The target is a 5-formyltetrahydrofolate cyclo-ligase, an enzyme of folate metabolism, from Hyphomicrobiales. The site is built mostly from loops and strands, where aromatic and aliphatic side chains sit among several arginines and a lysine.

Target sequence: MHELTPDYRVQPATHRSGGSDVARWRRAERKRLIDARMALDPDERNRRSKRIASRLEAALGRPGGRILAAYWPVRGEPDLRNWMIRAFERGSRIALPIVIAKNRPLEFSLWSPGDRLERGVWDMLVPARGTAVQPDVIVAPGVGFDEADHRLGYGGGLLDRTLAAMSRKPQVIGVGYAESRIRTIYPQPFDVPMDFVVTDG

The starting design is a helical minibinder of 78 residues: DRPLTKEEKKMLKKFKKGAKKIQKIMDDDDLDGDEKFDKLQKLFKKLPVDEFNKPGDPHKELNDKDLEIANAVVALFS

In silico complex, binder last:
């Protein structure tokens, strides 16, 4: 049984089994990486999250009233919520992504500390502010990031679809723990890398 | 950081159960993306968000758990 090499690439139209091999490899790699970060104890997770937040602040510089699209952490992702609060208090506007439909781009809705949820048109939960905004920066958690800063996400492709739909392209910053750095995700010809990646490594 | 009331503890338990169900759906390799989306949408319909979103000053821990639940769909499809 052959293992994929770091330089392996799936060729379009001529390597259907190769595409299945990359998808299988990515699924296994996601599981491995998610299991590892879920195993971090709370104090270690907090310590690493603070380092990531500090480096993110340094990379962004003064927020200057920009709209920063952040995320609410799930599945062991770095917890940047204290950073979100600080950025909001310093005059940035913070947005969170909203799923509109399975195959439509994400929208981004403003968030303030203490905001509650409400049911949207499709019974999906949304922040109570309701108004879609165009972010200047997207902070994107990743399961993995390869050496060329391609993001290994959860496999749904919605972030890529969202970026492709934007007329004005935001800066996209990947965040993850040091262990999310891997050699390759076996990037495909159309994969777009992050502008840069911040880890605690 | 005031202590949770009895009602707030009860609600938090419901939201923690919801968060576990979301993780189970996300981890289910037998479901495709459309199936995961449909299951999550059905789960969100059952959550008592309207009762929780009454006017007032909700405990931070409940508010944080609400946002975790709402953002799980984003994680799933990103």
């Amino acid at each position: 049984m052959h293992e994929l090499t770091p330089d392996y690439r799936v060729q379009p139209a001529t390597h259907r089994s190769g595409g299945s091999d990359v998808a299988r490899w990515r699924r296994a790699e996601r599981k491995r990486l998610i299991d590892a970060r879920m195993a971090l104890d709370p104090d270690e997770r907090n310590r690493r999250s603070k380092r990531i937040a500090s480096r993110l602040e340094a990379a962004l510089g003064r927020p200057g009233g920009r709209i920063l699209a952040a995320y609410w952490p799930v599945r062991g992702e770095p917890d940047l919520r204290n950073w979100m609060i600080r950025a909001f208090e310093r005059g940035s506007r913070i947005a969170l992504p909203i799923v509109i439909a399975k195959n439509r781009p994400l929208e981004f809705s403003l968030w303030s500390p203490g905001d509650r949820l409400e049911r949207g048109v499709w019974d999906m939960l949304v922040p109570a502010r309701g108004t879609a905004v165009q972010p200047d920066v997207i902070v994107a958690p990743g399961v993995g990031f390869d050496e060329a800063d391609h993001r290994l996400g959860y496999g749904g492709g919605l972030l890529d679809r969202t970026l492709a739909a934007m007329s004005r392209k935001p800066q996209v910053i990947g965040v993850g723990y040091a262990e999310s750095r891997i050699r390759t995700i076996y990037p495909q010809p159309f994969d777009v890398p992050m502008d840069f990646v911040v880890t605690d490594g | 950081d005031r202590p949770l009331t009895k009602e707030e503890k009860k609600m938090l338990k419901k939201f923690k159960k919801g968060a576990k169900k979301i993780q189970k759906i996300m981890d289910d390799d037998d479901l495709d993306g459309d199936e995961k989306f449909d299951k999550l949408q059905k789960l969100f319909k059952k959550l008592p968000v309207d009762e929780f979103n009454k006017p007032g000053d909700p405990h931070k821990e409940l508010n944080d758990k609400d946002l975790e639940i709402a953002n799980a769909v984003v994680a799933l499809f990103s």

All structures and binding outcomes here are computer predictions, with no measurement behind them.

The first variant combines Q23I in helix 1 with P55M in a loop. The binder's Q23 only grazes target M38, and P55 has no consistent partner. Scoring the pair suggests better binding than the start, so both changes carry forward. I23 now rests against target R75, and the M55 backbone hydrogen-bonds to target R116. Isoleucine may suit the greasy stem of the arginine, but either change could be responsible.

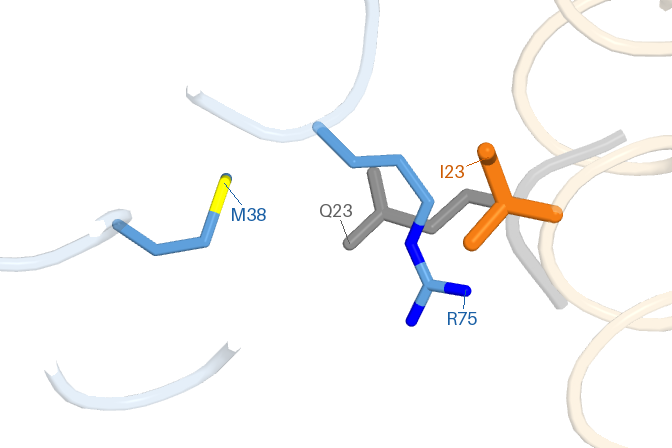
Q23I beside target M38 and R75, with the old side chain in gray, the new one in orange and target residues in blue. These views use one predicted model apiece and draw its polar contacts as dashes; some don't hold up in repeat predictions, and the text doesn't count them.

Next come N53M in helix 3 and E68F in helix 4. N53 hydrogen-bonds to target R116 and the backbone of target L117, while E68 just brushes target W72, P73 and V74. Once these changes are made, the binder is expected to grip far more loosely than the best design so far. No reliable bound structure emerges. Methionine cannot replace the amide's bond to L117, which may matter, though the bulky phenylalanine could also be at fault.

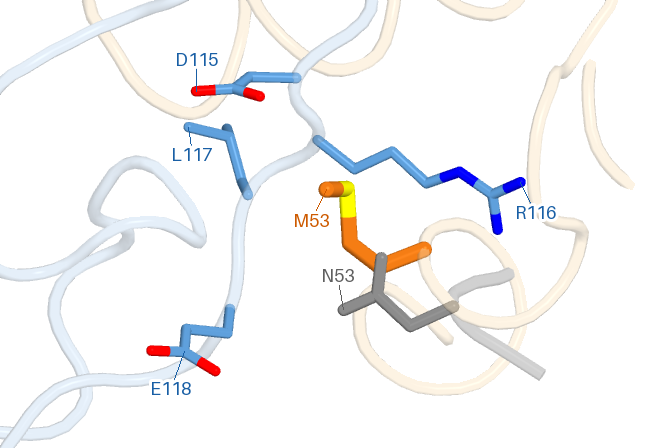
N53M laid onto the earlier design's pose, near target D115, R116, L117 and E118.

F52N changes a helix 3 residue that lies against target R116 and hydrogen-bonds to it through the backbone. This variant's predicted binding falls far below that of the best design so far. With no trustworthy complex to inspect, my guess is that a small polar side chain removes hydrophobic packing that holds this part of the binder in shape.

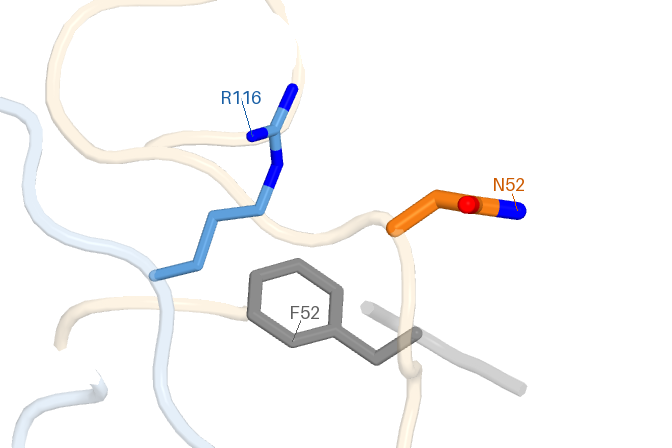
F52N next to target R116.

G33D and F44Q both sit in helix 2. G33 is in marginal contact with target K102, while F44 lies on target M124 and L125 and makes a backbone hydrogen bond to target R119. Scoring the two together suggests much poorer binding. The binder cannot be placed with confidence. Glutamine is plausibly too polar for the methionine and leucine patch, but its effect is not separated from the aspartate's.

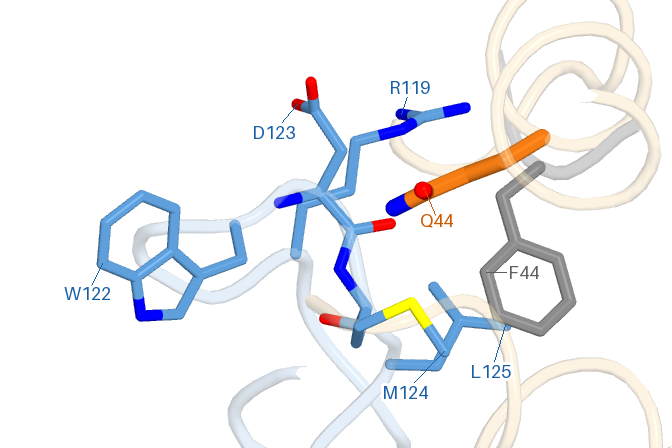
F44Q laid onto the earlier design's pose, with target R119, W122, D123, M124 and L125.

G33Y and E68I enlarge two residues at the fringe of the interface, near target K102 and the target's W72 loop respectively. With both made, the modelled grip is looser than that of the best design so far. Y33 does reach target K102 and N103, and I68 meets target W72 and V74. However, binder M26 loses target R75 and Y154, so the added bulk may shift the binder away from contacts it already had.

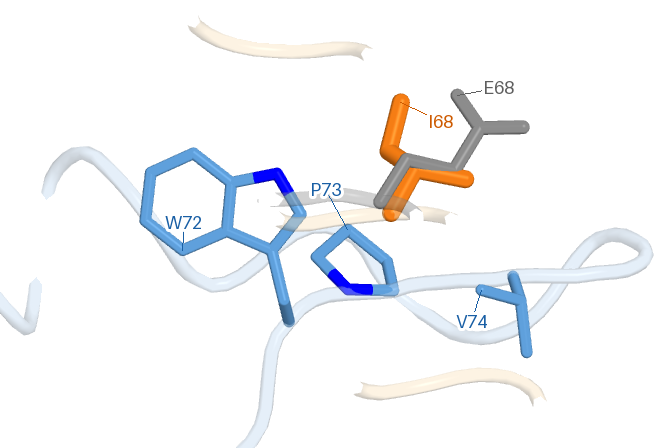
E68I beside target W72, P73 and V74.

Another variant pairs E68Y with L76G in helix 4. E68 skims that same loop, and L76 lightly contacts target Y154 and G156. Its computed binding greatly underperforms the best design so far. There is no dependable pose to explain why. Glycine may weaken the helix, tyrosine may crowd the loop, or both.

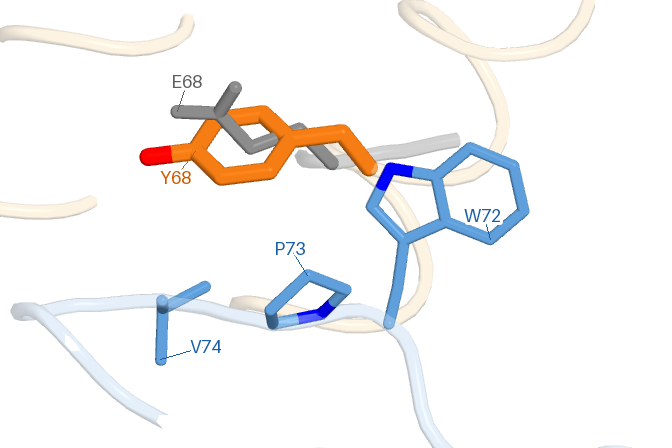
E68Y beside target W72, P73 and V74.

F77V sits at the end of helix 4, where F77 touches target V99 and L158 and forms backbone hydrogen bonds with target G157 and L158. Scoring F77V suggests poorer binding. Valine keeps the L158 interactions but loses V99 and G157, so it probably fills this spot less well than the ring does.

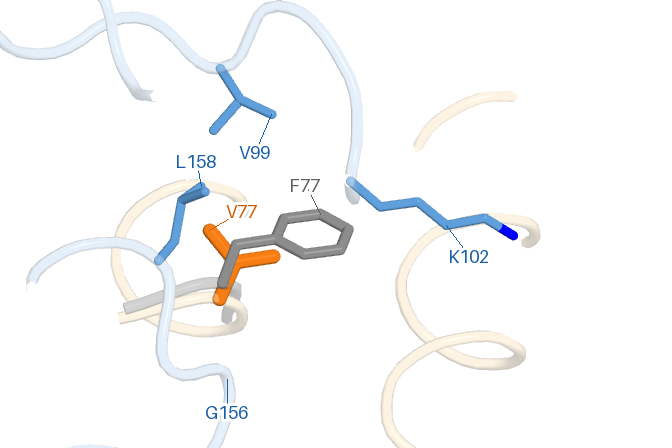
F77V among target V99, K102, G156 and L158.

F44L replaces the helix 2 ring that covers target M124 and L125, at a position whose backbone bonds to target R119. Once it is made, the binder is predicted to hold on more loosely than the best design so far, and F44 stays. L44 makes only glancing contact with target R119 and W122 through M124. In this pose, the smaller side chain seems to fall short of the patch.

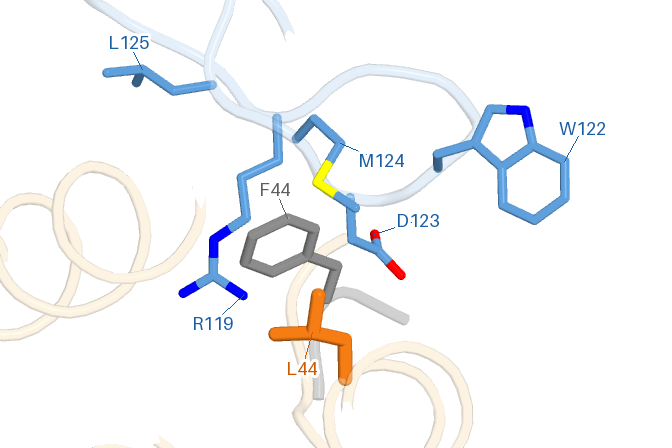
F44L with target R119, W122, D123, M124 and L125.

L76T changes the helix 4 leucine that grazes target Y154 and G156. This variant's predicted binding outperforms the best design so far by a wide margin, and T76 carries forward. Threonine itself only brushes G156, and the salt bridge to target K102 passes from binder D34 to D38. These contacts don't explain so large a gain. Possibly a smaller, more polar residue lets the helix settle beside the target's glycine-rich loop.

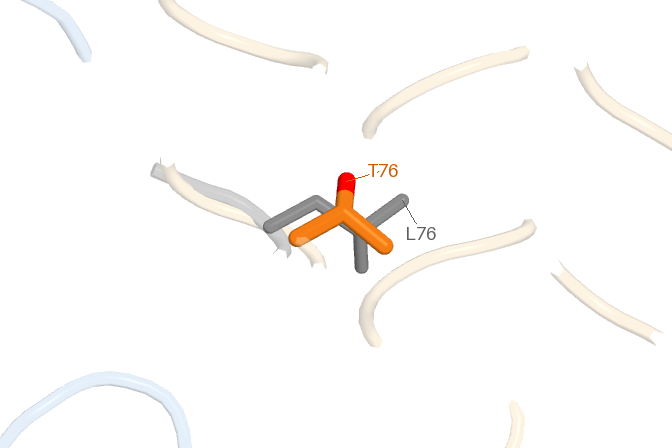
L76T, with no target residue close enough to be drawn.

F37Q alters a helix 2 residue nestled among target V99, A101, K102 and M124. Scoring it suggests much poorer binding than the best design so far. No convincing bound arrangement is found. The likely reason is that a polar amide is a poor substitute for a ring on this largely nonpolar surface.

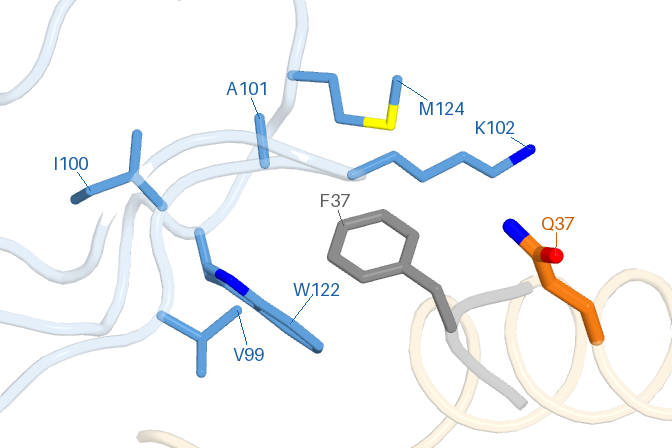
F37Q laid onto the earlier design's pose, among target V99, I100, A101, K102, W122 and M124.

F77Y adds a hydroxyl to the binder residue that leans on target L158 and bonds to the backbone of G157 and L158. With this change, the expected grip is far looser than that of the best design so far. Y77 touches target V99 and L158 but loses the G157 bond, and binder S78 loses its backbone bond to target R151. The hydroxyl may be hard to accommodate, displacing the binder's tail.

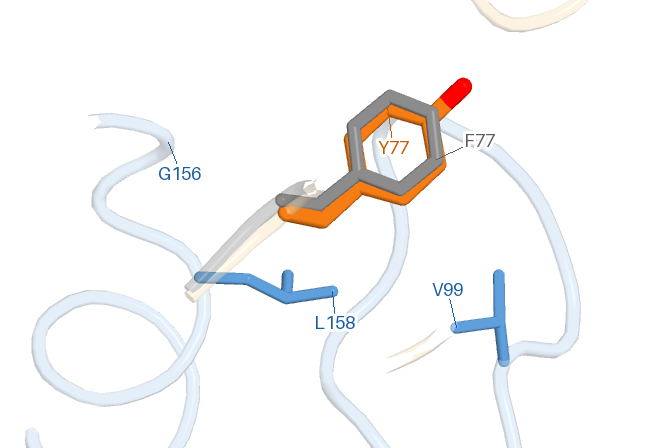
F77Y near target V99, G156 and L158.

F37G comes together with P58V. F37 contacts target V99, A101, K102 and M124, and the loop residue P58 rests on target R116. The variant's modelled binding underperforms the best design so far. V58 keeps the R116 contact, whereas G37 hardly reaches target K102 and W122. Losing the ring is the likelier cause, given F37Q, although this pair doesn't isolate it.

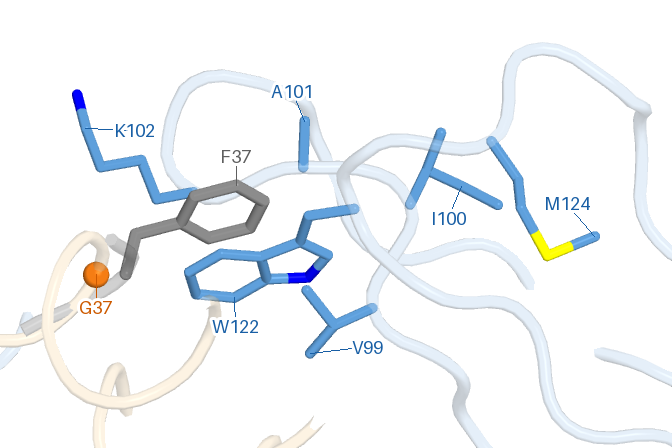
F37G among target V99, I100, A101, K102, W122 and M124.

F44L is now made in the design carrying T76, where F44 lies against target W122. Scoring it here suggests better binding, and L44 carries forward. Leucine settles onto target M124 and L125, and the backbones of binder L44 and K45 both hydrogen-bond to target R119. The same change was unfavorable before L76T, so T76 may have altered how the binder sits enough for leucine to fit the patch better than phenylalanine.

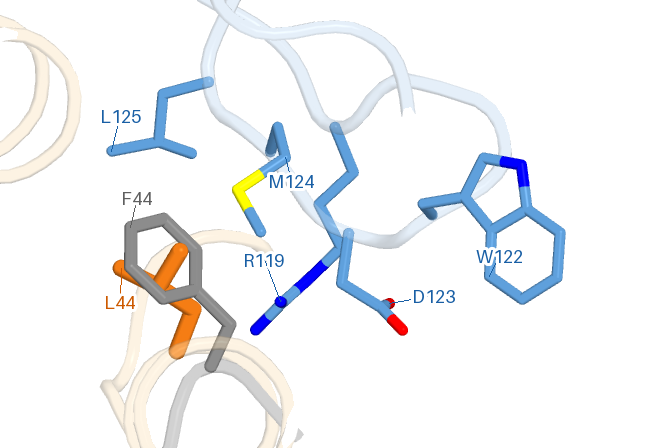
F44L in the T76 design, with target R119, W122, D123, M124 and L125.

A72L enlarges a helix 4 alanine that just reaches target V74. Once it is made, the binder is predicted to grip about as tightly as the best design so far, so A72 stays. Leucine contacts target V74 and R75, but extra contact here apparently adds little.

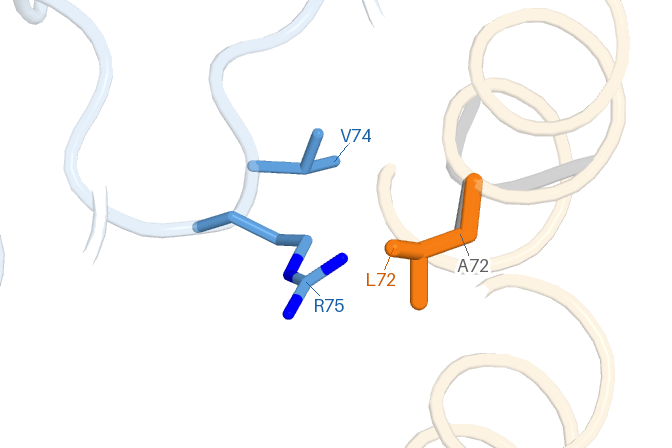
A72L beside target V74 and R75.

P58A replaces the binder's loop proline that rests on target R116. This variant's computed binding parallels the best design so far, and the change is not kept. Alanine touches R116 too, suggesting that the contact doesn't need proline's ring.

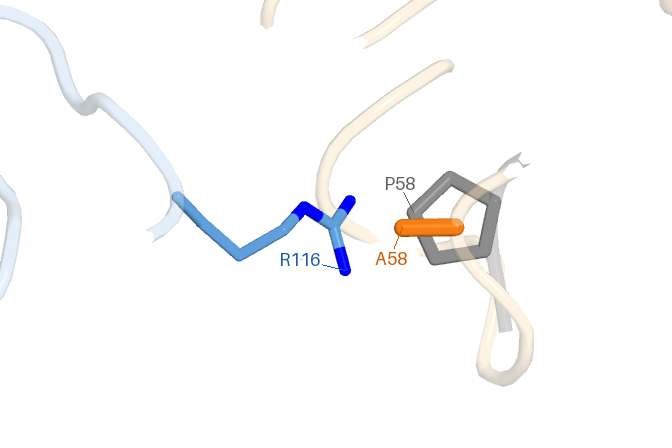
P58A next to target R116.

F52M revisits the helix 3 residue that touches and hydrogen-bonds to target R116. Scoring it suggests essentially unchanged binding, so F52 stays. M52 has no persistent target contact, while the backbones of binder N53 and G56 pick up bonds to R116. Taken with F52N, this hints that a sizeable hydrophobic side chain matters more here than direct contact with the arginine.

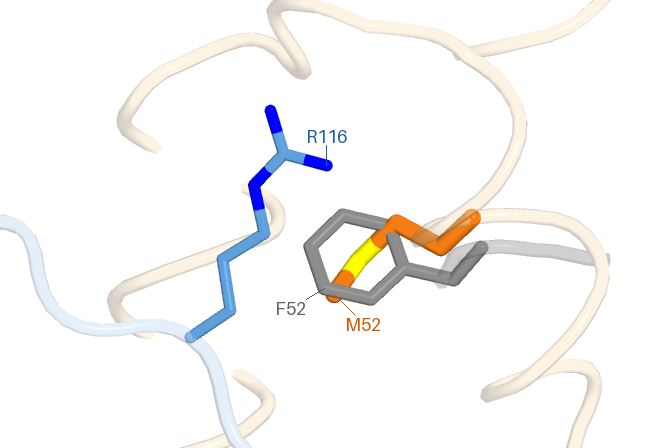
F52M next to target R116.

The best design overall carries Q23I, F44L, P55M and L76T, and is predicted to bind far better than the start, with a confidently modelled interface: DRPLTKEEKKMLKKFKKGAKKIIKIMDDDDLDGDEKFDKLQKLLKKLPVDEFNKMGDPHKELNDKDLEIANAVVATFS

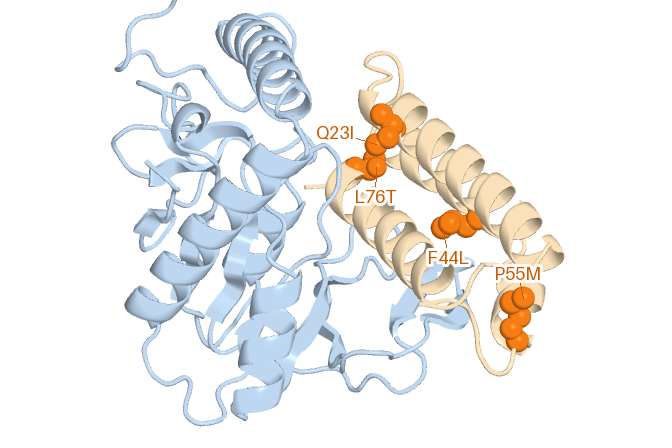
The whole final complex, with the target in pale blue, the binder in pale orange and side chains that differ from the start as orange spheres.

For this target, the predictions favor well-fitted hydrophobic side chains at three binder positions: phenylalanine at 37 against target V99 and M124, phenylalanine at 77 against target L158, and a nonpolar residue at 44 on target M124 and L125. Threonine is strongly preferred to leucine at 76, and with it in place leucine is the better choice at 44. Position 52 accepts phenylalanine or methionine, and I23 and M55 are supported only as a pair. Around these, the modelled interface has backbone hydrogen bonds to target R116 and R119, and binder aspartates facing target R27, R75, K102 and R119.

The predictions disfavor polar amides at binder positions 37 and 52, and probably 44, along with valine or tyrosine at 77. Bulky hydrophobic residues at 68 appear only in losing pairs, so treat them with suspicion. Extra contact at 72 and alanine at 58 bring no predicted benefit.